The target was a Dabb family protein from unclassified Aureispira: MGCKLEKMLRHIVLFKIFDPEHNIPKAMAFFYTLPEIEEVQHFSLQQDQDSILLYTEFESKAALKIYLEHDIHTEVKRNTERLIEEKKIFDF

The starting nanobody, numbered sequentially along its chain, was: QVQLVESGGGLVQAGGSLRLSCTASGRTFSLIAIAWFRQAPGKERDRVSAIYLEGDVTWYHDSVKGRFTISRDNAKNTVYLQMNSLKPEDTAVYYCAAMDRSIIRPGRPYAYWGQGTQVTVSS

Here is the predicted structure of the unmutated complex.
Amino acid sequence: MGCKLEKMLRHIVLFKIFDPEHNIPKAMAFFYTLPEIEEVQHFSLQQDQDSILLYTEFESKAALKIYLEHDIHTEVKRNTERLIEEKKIFDF
Amino acid sequence: QVQLVESGGGLVQAGGSLRLSCTASGRTFSLIAIAWFRQAPGKERDRVSAIYLEGDVTWYHDSVKGRFTISRDNAKNTVYLQMNSLKPEDTAVYYCAAMDRSIIRPGRPYAYWGQGTQVTVSS
């Protein structure tokens, strides 16, 4: 039994949303398609008054790269980028 | 558990209309989305439309925009897919599926699926 827990890569994004009353529901709808991407190991969304927290985990940096380049992710980005005032990315 | 039952499929001429229903029962309070998928013989199952229950935000695949409308009736725990201007390429088994905020599995985020209803559009 030499194998230990492999560290999951956590990819966390905090989005501040323009016109949050109207745009948070739209952004959330697109973000909920992201777990269709096989490489996503964990998925959670949280929201508050003007922000969305997207929590994802991946087995590796290679898996994260596949996720970021996936057609689904590209479609989500294309449809949400104008709704986003600011985003902060935390990878660890 | 949640059970989903589809109805409303059938045979229709091109240009015609059908309305599909998906009724949810059981522990429905944690559902966040209902989606319609379709699968034609020999093809992958594709998402056709979805409704996200917070705010009633809707999504449509480009191939059905302007022709299909998704809606819901909370009192009946029912989601509808109104399909207008039907084309032979819309022929498929249509499934409703539900996403539960507590059970979002990567690659398979819809925890609950109906048994499907056949839609056949003849030329």

Every structure and binding outcome here came from prediction rather than measurement.

With G107F, in the binder's CDR3, the predicted association seemed to deteriorate. Gly107 had formed a backbone-to-backbone hydrogen bond with target Pro35, whereas the variant could not be placed reliably. A bulky ring may have been hard to accommodate where the chains ran so close.

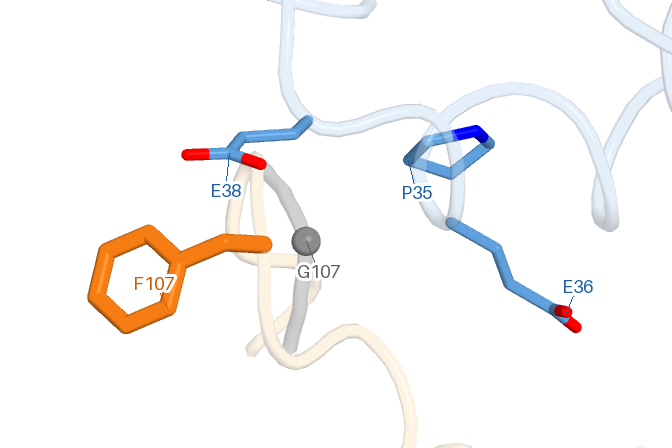
G107F beside target Pro35, Glu36 and Glu38, with the old side chain gray, the new one orange and target residues blue. These views use one predicted model apiece and draw its polar contacts as dashes; some don't hold up in repeat predictions, and the text doesn't count them.

For A33M, in CDR1, the computed verdict was a large improvement, and this variant became the running best. Ala33 had made no lasting contact, but the longer methionine reached target Ala29. Binder Tyr52 also gained contacts with target Pro25 and Met28, and framework Arg47 with target Thr33, suggesting that filling a gap helped seat the wider surface.

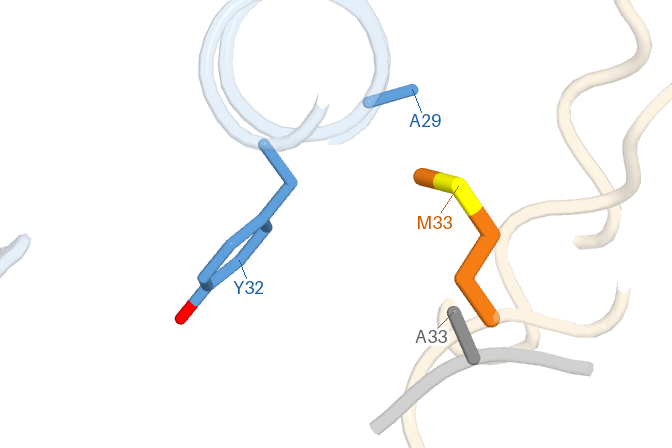
A33M beside target Ala29 and Tyr32.

The model suggested that M33S/I103E greatly hindered recognition. Serine lost the contact with target Ala29, and binder Trp59 lost its hold on target Phe30 and Glu75. CDR3 position 103 had no steady partner before or after, so lost packing was a plausible cause, although the added charge could also have mattered.

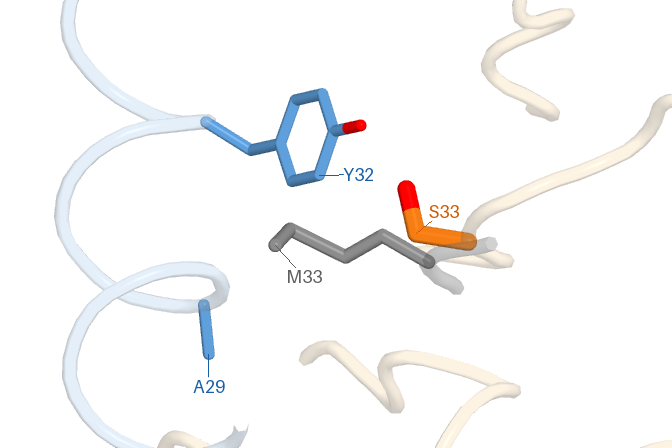
M33S beside target Ala29 and Tyr32.

The binder was next modified through E54P/P106H, and its predicted affinity rose; both swaps were carried forward. In CDR3, Pro106 had rested against target Val40 and Gln41. Histidine still lay against Gln41 and added hydrogen bonds to it and to the target's Glu38 backbone, while CDR2 position 54 only grazed the target either way. Binder Met33 shifted from target Ala29 to Tyr32, and binder Gly107 lost its backbone bond. The new polar contacts may have outweighed that loss, but neither swap was tested alone.

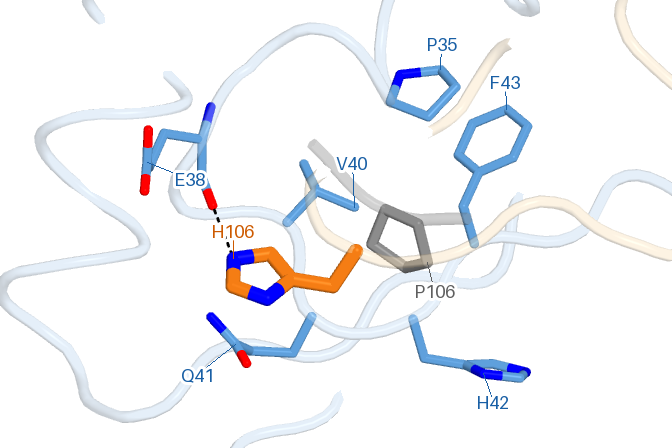
P106H beside target Glu38, Val40 and Gln41.

The prediction for H106P/G107R was severely impaired binding. Arg107 formed a salt bridge with target Glu38 and binder Met33 regained target Ala29, but proline could not supply the histidine's hydrogen bonds. The charge pair apparently failed to make up for losing those bonds, the flexible glycine, or both.

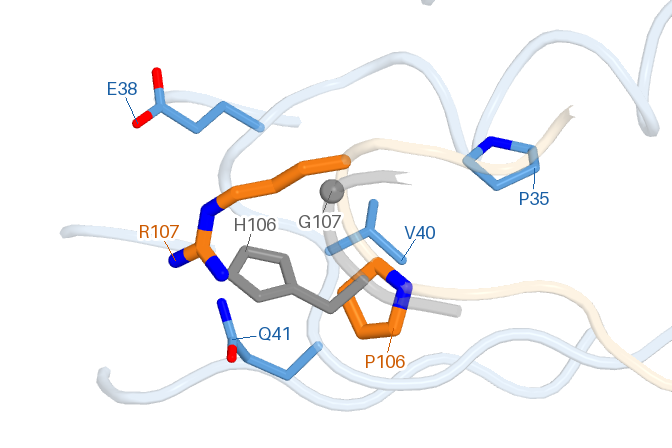
H106P/G107R beside target Pro35, Glu38, Val40 and Gln41.

Set against the running best, the modelled affinity of the M99V/I104M variant came out far behind. Both original CDR3 residues had touched target Tyr32, and Ile104 had also met target Pro35 and Phe43. No dependable pose emerged. Since both replacements were hydrophobic, this patch probably demanded a particular shape as well.

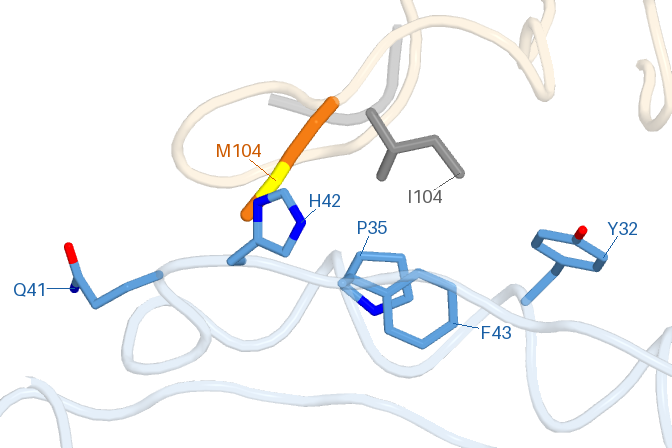
I104M, laid onto the earlier design's pose, beside target Tyr32, Pro35 and Phe43.

With Y52V/I104L, the predicted association seemed to deteriorate sharply, and the binding geometry became uncertain. In CDR2, Tyr52 had spanned target Pro25, Met28, Ala29 and Tyr32, a helical face probably too broad for valine. Leucine also moved the branch point at position 104, so the blame could not be divided.

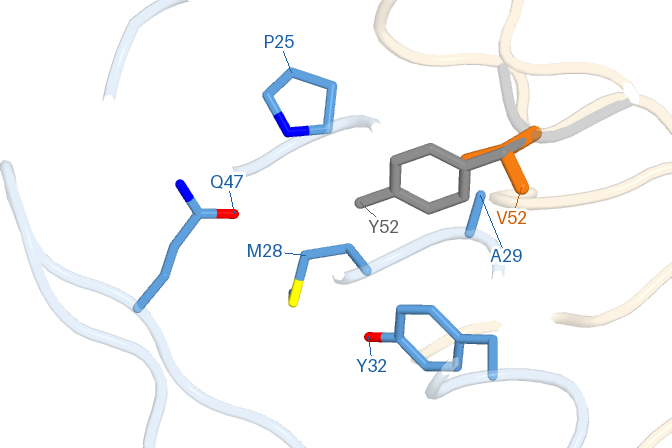
Y52V, laid onto the earlier design's pose, beside target Pro25, Met28, Ala29 and Tyr32.

For Y110W, in CDR3, the computed verdict was weaker binding than the running best. Tryptophan, like tyrosine, lay against target Glu36 and hydrogen-bonded to it, so the local contacts did not explain the decline. Elsewhere, binder Met33 lost touch with target Tyr32, which may have contributed.

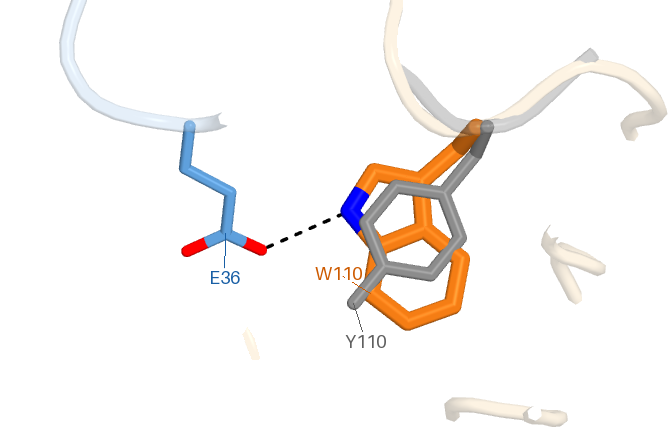
Y110W beside target Glu36.

The model suggested that Y52H/Y110G strongly hindered recognition, and it gave no trustworthy pose. Histidine offered the target helix a smaller, more polar ring, while glycine removed the side chain that had engaged target Glu36. Either change could have been costly.

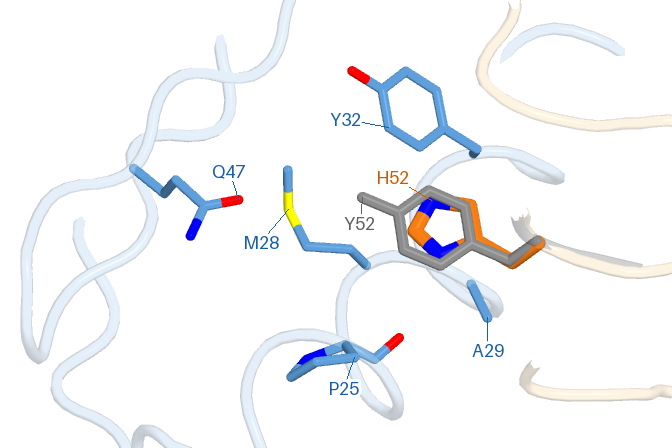
Y52H, laid onto the earlier design's pose, beside target Pro25, Met28, Ala29 and Tyr32.

When the binder was modified through T58P/Y110W, its predicted affinity rose, and both swaps entered the running best. Trp110 again preserved the interactions with target Glu36, and CDR2 position 58 had no steady contact as either residue. Because Y110W alone had fared worse, the proline made the difference in this pairing. The contacts did not show why; it may have stiffened the backbone between binder Val57 and Trp59.

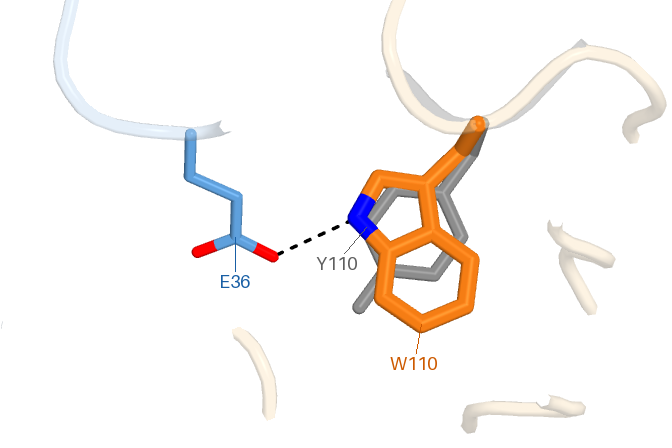
Y110W beside target Glu36.

The prediction for I32P, in CDR1, was greatly impaired binding. Both isoleucine and proline leaned on target Tyr32, leaving no obvious explanation in the contacts. Proline restricts the backbone and lacks an amide hydrogen, which may have disturbed the loop carrying Met33.

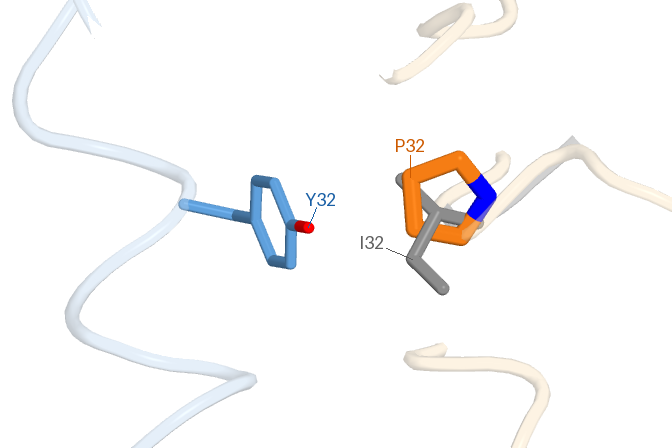
I32P beside target Tyr32.

The expected affinity of the Y52D/V57G variant came out far behind the running best, with no reliable placement on the target. Binder Val57 had covered target Pro25, Lys26 and Ala29, alongside binder Tyr52. A short carboxylate and a glycine presumably left this largely nonpolar face with little to lie against.

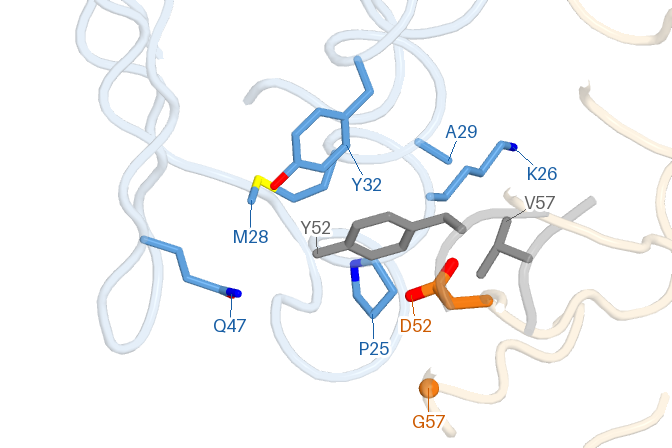
Y52D/V57G beside target Pro25, Lys26, Met28, Ala29 and Tyr32.

With Y52M, the modelled association seemed to deteriorate severely, and again the pose was uncertain. This single swap isolated the importance of Tyr52. Methionine remained hydrophobic, but its flexible chain apparently could not replace a broad phenolic ring across the target helix.

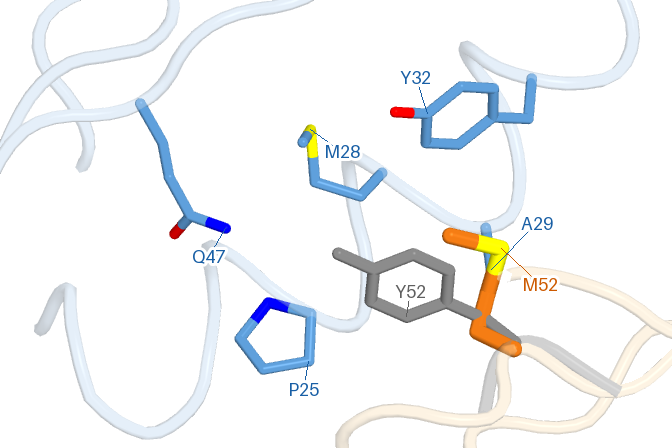
Y52M, laid onto the earlier design's pose, beside target Pro25, Met28, Ala29 and Tyr32.

For P54E/I104R, the computed verdict was much weaker binding. Position 54 stayed peripheral, while Arg104 gave up the contacts with target Tyr32, Pro35 and Phe43. Binder Ile103 took over that patch, and His106 lost its bond to the target's Glu38 backbone. The loop seemed to have rearranged to keep a charge out of a hydrophobic site.

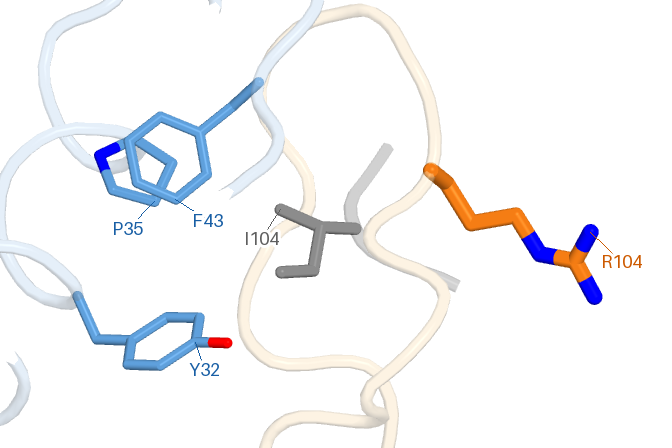
I104R beside target Tyr32, Pro35 and Phe43.

The model suggested that M99L/I104V greatly hindered recognition. Leu99 still met target Tyr32, but the shorter Val104 reached only target Pro35 and Phe43. Binder Met33 also lost Tyr32, and His106 lost its hydrogen bonds to target Glu38 and Gln41. Together, these conservative swaps appeared to loosen the fit beyond their own positions.

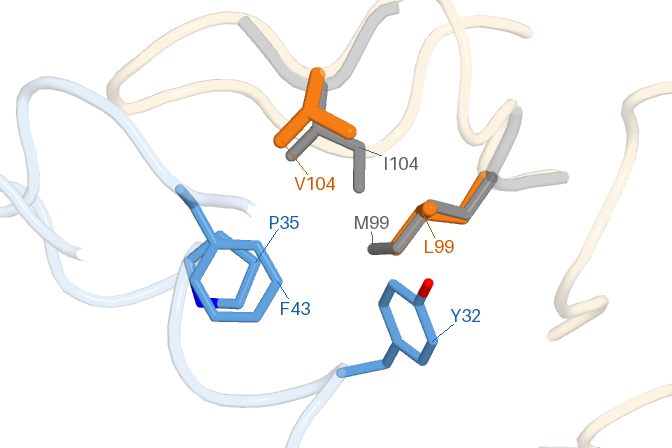
M99L/I104V beside target Tyr32, Pro35 and Phe43.

The binder was then modified through P54G/H106F, and its predicted affinity fell. Glycine, like proline, merely brushed target Pro25. Phe106 spread across target Val40, Gln41, His42 and Phe43 but lacked the histidine's hydrogen bonds. Broader packing seemed a poor exchange for polar pairing, although added flexibility at position 54 could have contributed.

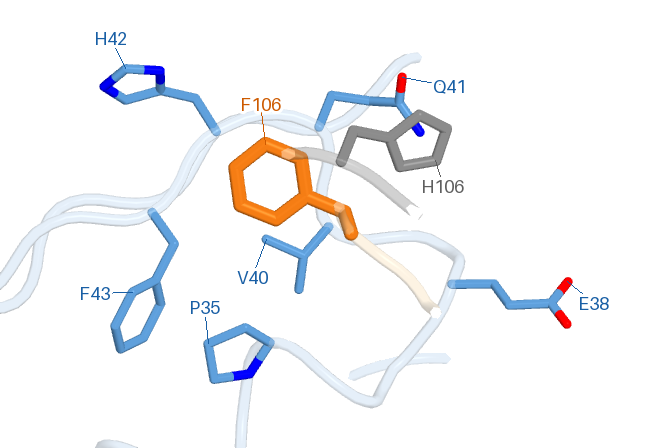
H106F beside target Glu38, Val40, Gln41, His42 and Phe43.

The prediction for Y52R was severely impaired binding, without a credible pose. A flexible, charged side chain probably suited the nonpolar surface around target Met28 and Ala29 far less well than the tyrosine ring had.

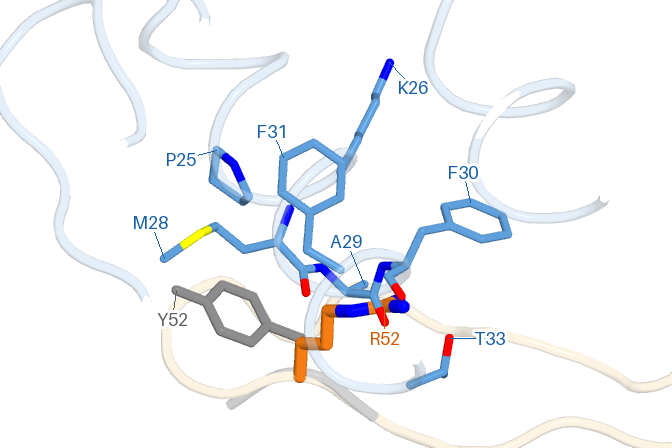
Y52R, laid onto the earlier design's pose, beside target Pro25, Lys26, Met28 and Ala29.

The best design overall carried A33M/E54P/T58P/P106H/Y110W and was predicted to bind far better than the start, through a confidently modelled interface: QVQLVESGGGLVQAGGSLRLSCTASGRTFSLIMIAWFRQAPGKERDRVSAIYLPGDVPWYHDSVKGRFTISRDNAKNTVYLQMNSLKPEDTAVYYCAAMDRSIIRHGRPWAYWGQGTQVTVSS

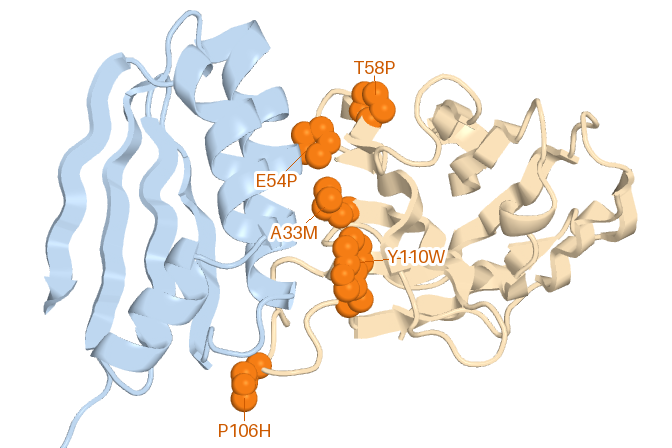
The final complex, with the target pale blue, the binder pale orange and side chains that differ from the start as orange spheres.

The predictions favored a binder with closely fitted nonpolar side chains around target Tyr32: isoleucine at 32 and 104, methionine at 33 and 99, and tyrosine at 52. Binder Tyr52 and Val57 covered the helix around target Pro25 and Ala29, while Ile104 extended to target Pro35 and Phe43. Polar partners completed the favored interface, with binder His106 bonding to target Glu38 and Gln41, binder Arg47 and Trp110 to target Glu36, and binder Trp59 to target Glu75. Tryptophan at 110 was favored only alongside Pro58.

The predictions disfavored proline at binder position 32 and every variant that replaced Tyr52, Ile104, His106 or Gly107, although the evidence at 104 and 106 came from paired swaps. Neither an extra salt bridge nor broader packing was enough in variants that gave up the histidine's hydrogen bonds.